# Side-chain substitutions in a minibinder against a DUF2170 protein

An isoleucine at the end of a strand stands out in the binding site of this DUF2170 domain-containing protein from Xanthomonadales, because both a helix and a loop of an 84-residue minibinder close around it.

Target sequence: MTGRDTRELHRQLDKRYADTNDITVELIDEAEPVINLTLHAYGDMQVQVAASSSQIAVSTVLVDAELVRDRSGFNDACMRINPINPLSNLGLTQIGGRDTYIVFGELSTQASMDELDEELQALALNTLDAAETLKTHFL

Starting binder sequence: GELRKRQINVVRMMAASHTMTDLAYEIMESGDKDEKAIKEFEDAAEKMIKDEFKDPLKELKKVLDNRLGGKSKKVMEIVDKVLN

That isoleucine is target I95. Binder helix 1 runs past it and across the target's strands, with further contacts from helix 2, helix 3 and the loop between them. All structures and effects on binding described here are computed by a model rather than measured. Each variant is compared with the parent, the best design so far, and its substitutions are carried forward only where stated.

## 1. E77D

Binder E77, on helix 4, has no stable contact with the target. Carrying E77D, the binder is predicted to bind no differently from the parent. D77 also stays clear of the target, so shortening this side chain while keeping its charge probably leaves the interface undisturbed.

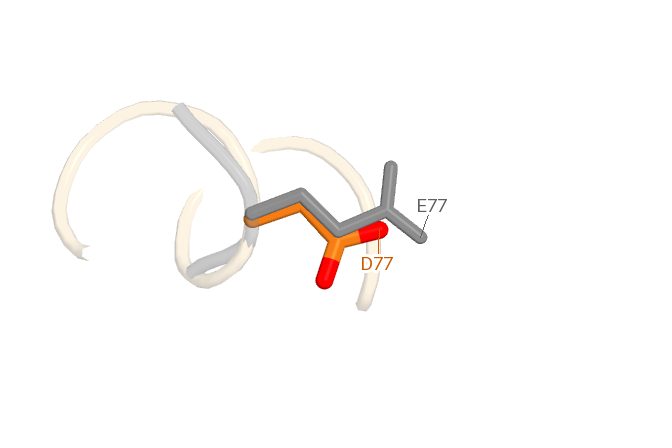
E77D, with the old side chain gray and the new one orange; target residues, blue in the close-ups, are too distant to be drawn here. Dashes in these pictures mark polar contacts in a single prediction; the discussion ignores those that don't recur across predictions.

## 2. Q7V+I8Y

On binder helix 1, Q7 rests against target Q48 and V61, and I8 against target I28 and V34. For Q7V+I8Y, the model expects binding to fall sharply. No reliable pose emerges. Valine may be too short at position 7, or tyrosine too bulky at position 8.

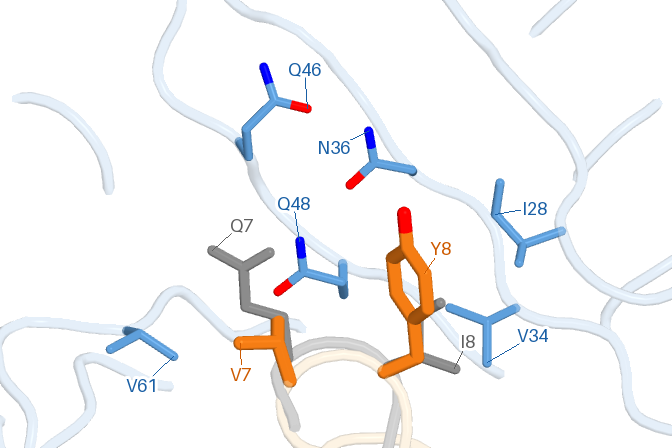
Q7V+I8Y beside target I28, V34, Q48 and V61.

## 3. R4Y+D51E+F53W

Binder R4 forms a salt bridge from helix 1 to target E26, D51 on helix 2 lies near the like-charged target E32, and loop residue F53 meets target I95. Assessed with R4Y+D51E+F53W, the binder is predicted to underperform the parent.

Y4 only grazes target I28, while E51 and W53 keep their predecessors' neighbours. The missing salt bridge is a plausible cause, though the substitutions are not separated.

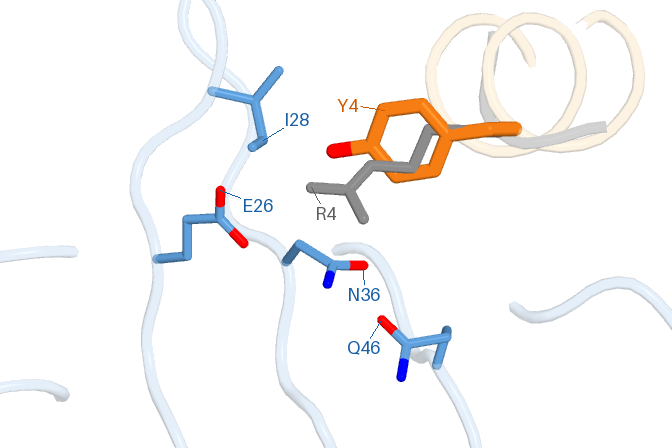
R4Y with target E26, I28, N36 and Q46.

## 4. M13H+F53L+D55T

Binder M13 (helix 1), F53 (loop) and D55 (helix 3) touch target T93, I95 and Q94, respectively. The prediction for M13H+F53L+D55T is that binding is down. The binder's placement is uncertain, so poorer nonpolar coverage of this strand is only a conjecture.

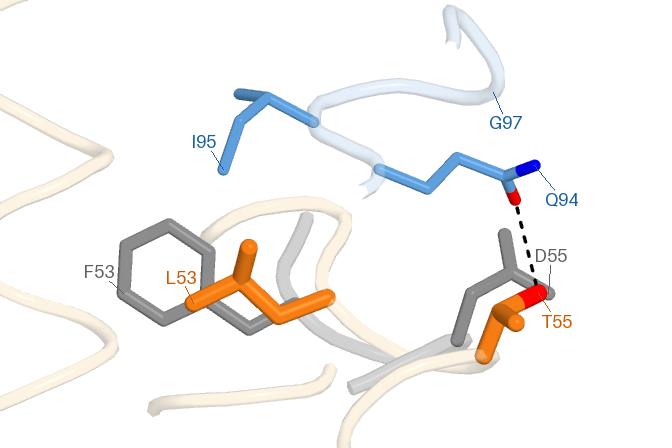
F53L+D55T near target Q94, I95 and G97.

## 5. Q7N+V10M

Binder Q7 contacts target Q48 and V61, and V10, a helical turn away, sits against target I95 and I102. Q7N+V10M is a predicted loss for binding. No dependable structure shows why, but asparagine shortens the reach of position 7, and methionine may fit between the isoleucines less well than a branched side chain.

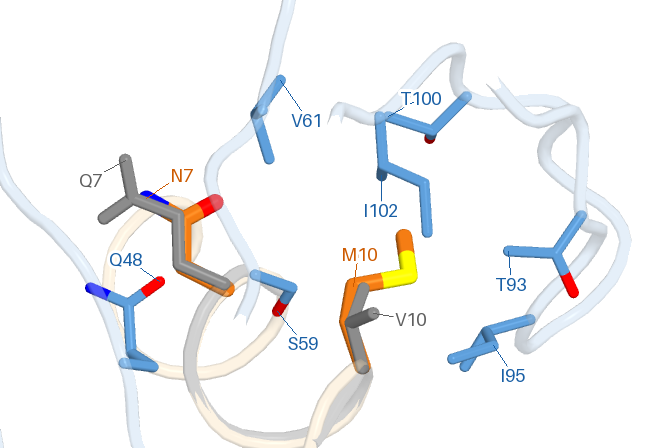
Q7N+V10M among target Q48, V61, I95 and I102.

## 6. N9W+A15N

In binder helix 1, N9 touches target I95 and A15 touches target S52. Under N9W+A15N, modelled binding is far worse. The complex has no well-defined arrangement. Both side chains grow, and either could hold the helix away from the target.

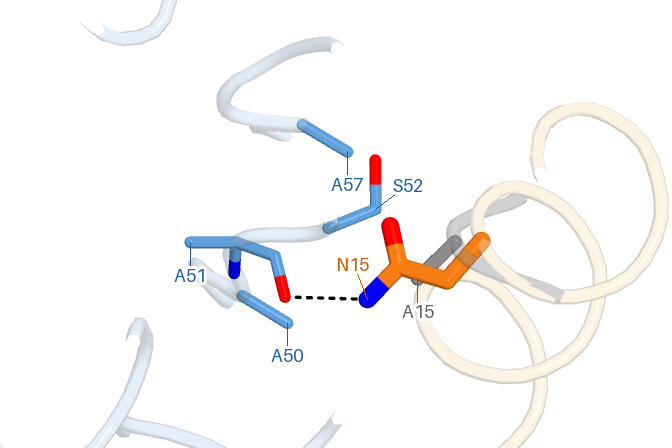
A15N facing target A50, A51, S52 and A57.

## 7. Q7Y+D55M

Binder Q7 lies on target Q48 and V61, and binder D55 on target Q94. Carrying Q7Y+D55M, the design is expected to bind about as well as the parent. Both new residues keep those partners, and binder R6 now reaches target I95. Position 7 apparently has room for an aromatic ring.

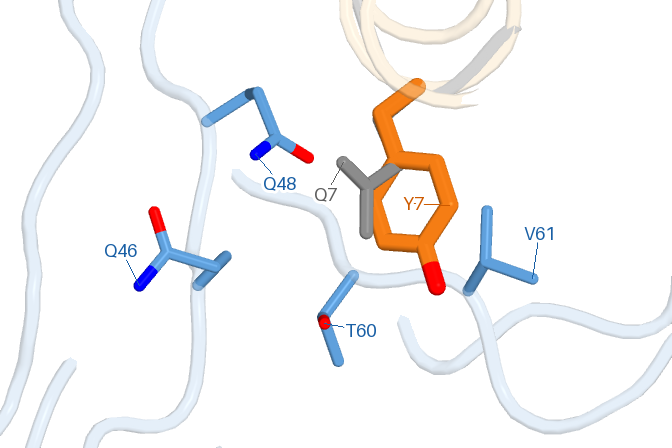
Q7Y against target Q46, Q48, T60 and V61.

## 8. Q7M+D22H

Binder Q7 meets target Q48 and V61, while D22, far along helix 1, hydrogen-bonds to target loop residues S53 and S54. For Q7M+D22H, the model expects a large drop in binding. It cannot place the binder with confidence. Histidine may fail to replace the carboxylate as an acceptor for the serines, although M7 could also contribute.

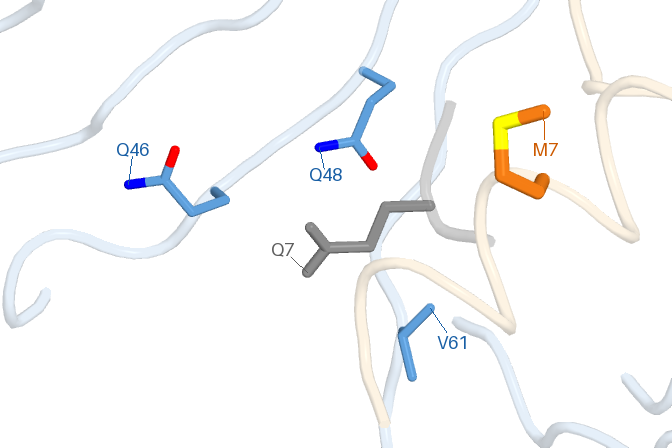
Q7M laid onto the parent's pose, with target Q46, Q48 and V61.

## 9. E52Q

Binder loop residue E52 rests on target G96, and their backbones share a hydrogen bond. With E52Q, the binder performs like the parent in the model. Q52 loses the packing but keeps the backbone bond, suggesting that the negative charge is dispensable.

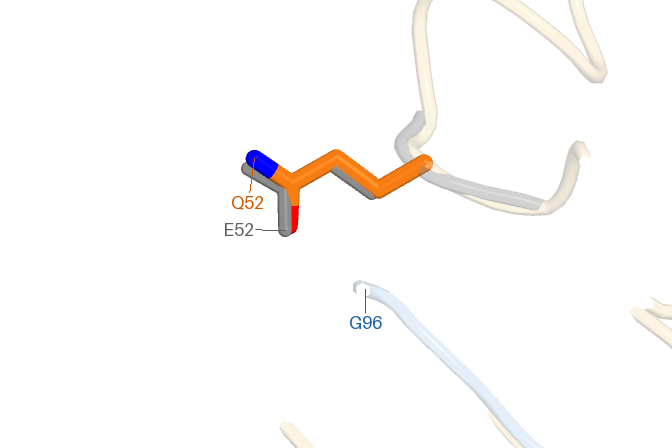
E52Q next to target G96.

## 10. E52S

The same binder glutamate, lying against target G96, now becomes serine. The computed call for E52S is that binding is flat. The backbone hydrogen bond again survives, which probably explains why both glutamine and the much shorter serine are tolerated.

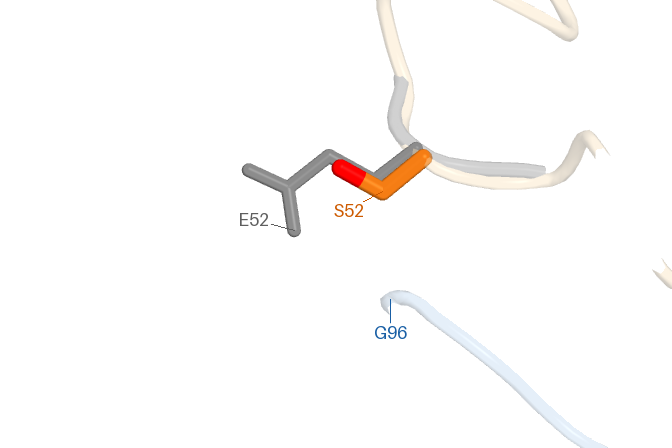
E52S next to target G96.

## 11. M14R

Binder M14, midway along helix 1, lies against target strand residues A57, F104 and E106. M14R is a predicted gain for binding, and this variant becomes the parent.

R14 still contacts target A57 and F104, and adds a salt bridge to E106 and hydrogen bonds to the backbone of V58 and G105. Arginine seems to suit this mixed surface: its aliphatic stem packs as methionine does, while its guanidinium group engages polar atoms that methionine leaves unpaired.

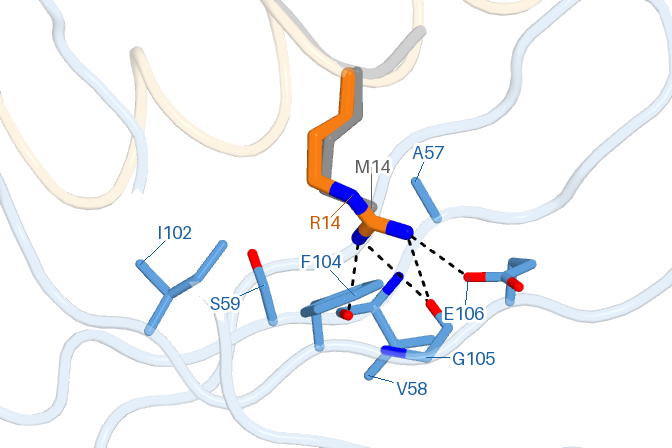
M14R with target A57, V58, F104, G105 and E106.

## 12. R6W+N9M+R12K

On binder helix 1, R6 forms a salt bridge with target D64, and N9 touches target I95. Binder R12 pairs with target D29 and E32 and hydrogen-bonds to the E32 backbone. Under R6W+N9M+R12K, predicted binding is much worse.

No trustworthy pose is available. Tryptophan cannot form a salt bridge, and lysine lacks arginine's broad hydrogen-bonding head, so the loss of either arginine may be responsible.

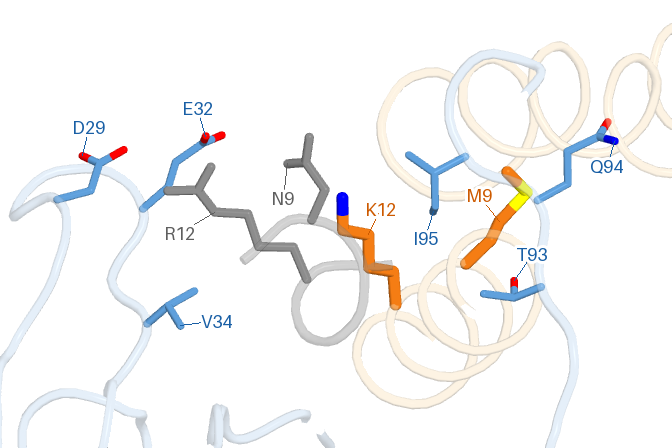
N9M+R12K laid onto the parent's pose, near target D29, E32, V34 and I95.

## 13. V10I

Binder V10 contacts target I95 and I102. Carrying V10I, the binder probably matches the parent, according to the model. I10 additionally reaches target T93 and T100, but binder M13 loses its contact with T93, so packing may simply be redistributed.

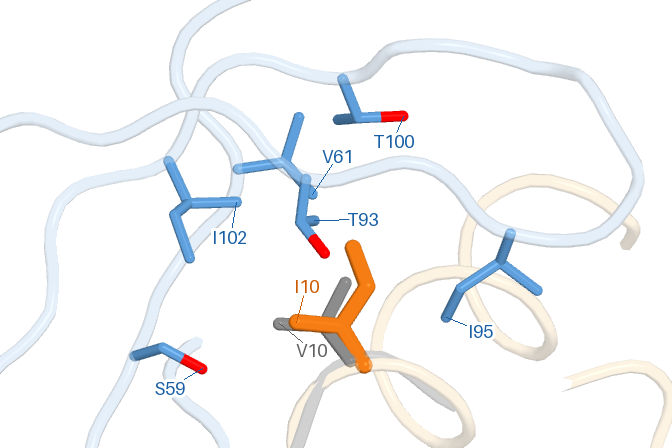
V10I among target T93, I95, T100 and I102.

## 14. V11A+F53A

Binder V11, on helix 1, is surrounded by target V34, Q48, V49, A50 and A57, and binder F53 covers target I95. For V11A+F53A, the model expects binding to rise, and both substitutions are carried forward.

A11 retains only target V34, A53 just brushes target Q94 and I95, and binder R6 shifts its packing from target T100 to I95. These sparser contacts do not explain the gain. Relief of crowding at either position is possible.

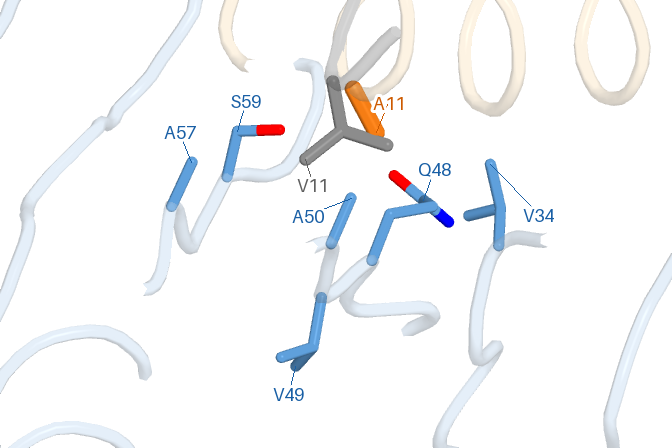
V11A over target V34, Q48, V49, A50 and A57.

## 15. L3V+R4L+D22L

Near one end of binder helix 1, L3 touches target V61 and R4 pairs with target E26. Toward the other, D22 hydrogen-bonds to target S53 and S54. Assessed with L3V+R4L+D22L, the binder falls far short of the parent in predicted binding.

V3 has no lasting contact, and both new leucines merely skim the target. The helix has probably lost its anchoring at both ends, since leucine can replace neither polar interaction.

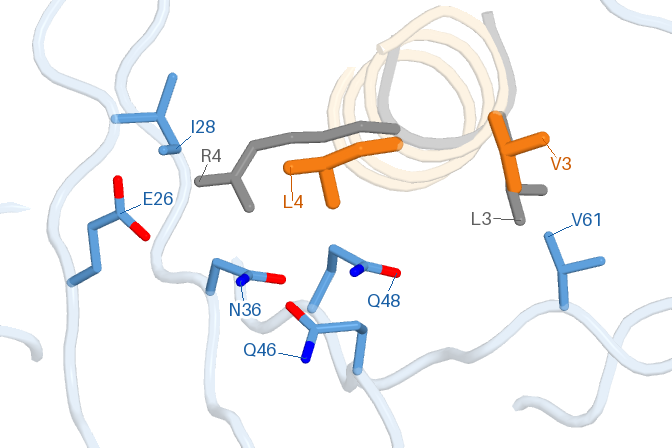
L3V+R4L near target E26, N36, Q46, Q48 and V61.

## 16. T19E+K47N+D55E

Binder T19, on helix 1, hydrogen-bonds to the backbone of target S53. Binder K47, on helix 2, touches target E32, and binder D55 touches target Q94. The prediction for T19E+K47N+D55E is that binding is up, making this the new parent.

E19 keeps the backbone bond, adds one to the side chain of target S53 and rests against S52. N47 and E55 retain the earlier partners. A fuller engagement of the serine loop is a plausible reason, but no variant isolates T19E.

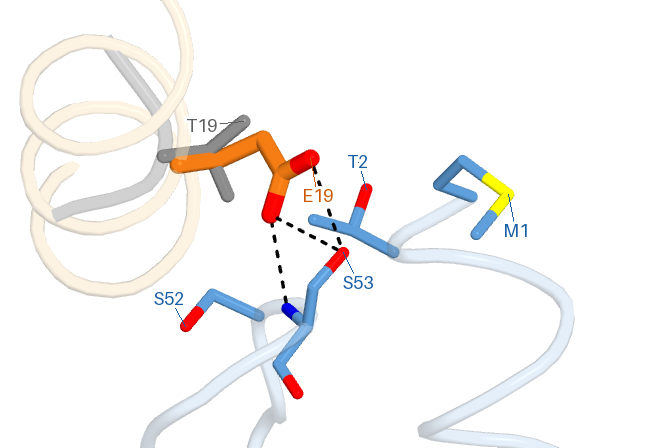
T19E beside target S52 and S53.

## 17. A11Y+E52S

Binder A11 touches target V34, and binder E52 bonds through its backbone to target G96. A11Y+E52S is a large loss for computed binding. The pose is unresolved. Because E52S alone is neutral in an earlier parent, the likelier cause is tyrosine crowding the space between helix 1 and the target's strands.

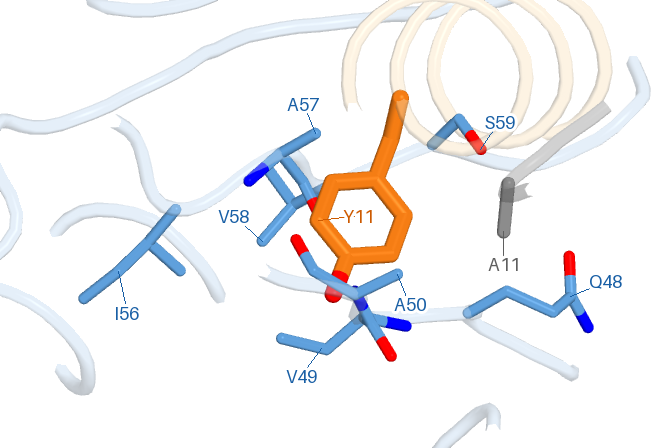
A11Y laid onto the parent's pose, with target Q48, A50, A57 and S59.

## 18. Q7T+D22L

Binder Q7 contacts target Q48 and V61, and binder D22 hydrogen-bonds to target S54. Under Q7T+D22L, binding is predicted to be worse. T7 keeps only target V61, L22 scarcely reaches target S53, and binder L3 and A15 lose packing. Both the shorter side chain at position 7 and the missing hydrogen bond may matter.

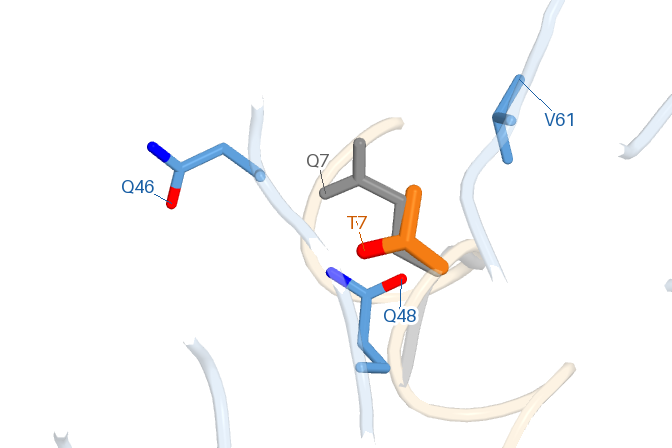
Q7T with target Q46, Q48 and V61.

## 19. V10I+E42L

Binder V10 lies against target I95 and I102, whereas E42, on binder helix 2, makes no persistent target contact. Carrying V10I+E42L, the design is predicted to be a stronger binder than the parent, and both substitutions are kept.

I10 extends to target T93, binder N9 regains target I95, and binder I8 loses target I28. L42 stays off the interface. Since V10I alone is neutral in variant 13, the gain may reflect a better fit in the altered parent, an indirect effect of helix-favouring leucine, or both.

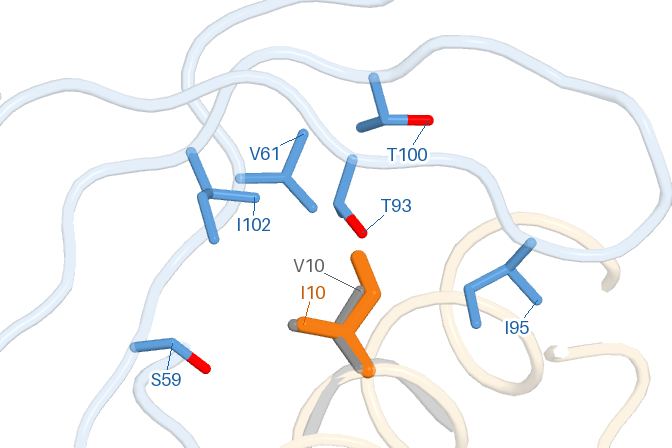
V10I with target T93, I95 and I102.

## The resulting design and the target's preferences

Variant 19 is the best design overall. It carries V10I+V11A+M14R+T19E+E42L+K47N+F53A+D55E, has a confidently modelled interface, and is predicted to bind far better than the starting design.

Final binder sequence: GELRKRQINIARMRAASHEMTDLAYEIMESGDKDEKAIKEFLDAAENMIKDEAKEPLKELKKVLDNRLGGKSKKVMEIVDKVLN

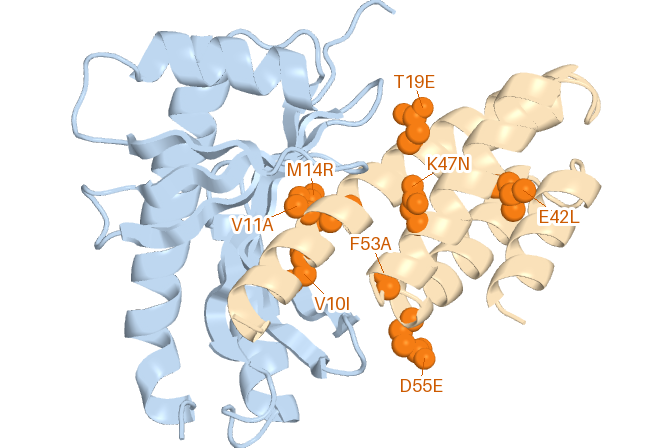
The final complex, with the target pale blue, the binder pale orange and side chains that differ from the start as orange spheres.

The predictions favour an interface carried by binder helix 1. The clearest preference is for arginine at position 14, which packs against target A57 and F104 while bonding to E106 and the nearby backbone. Combined substitutions suggest a branched aliphatic residue at position 10, against target I95 and I102, and a small one at position 11. Position 7 accepts glutamine or tyrosine, both long enough to span target Q48 and V61.

Around this core, the favoured designs keep polar anchors: binder R4 for target E26, R6 for target D64, R12 for the acidic loop around target E32, and carboxylates at positions 19 and 22 for target S53 and S54. Binder position 52 appears to act through its backbone, and position 53 need not be aromatic. The predictions argue against a bulky residue at position 11, against enlarging positions 9 and 15 together, and against exchanging the polar anchors for hydrophobic side chains, although each of these cautions rests on variants with several substitutions.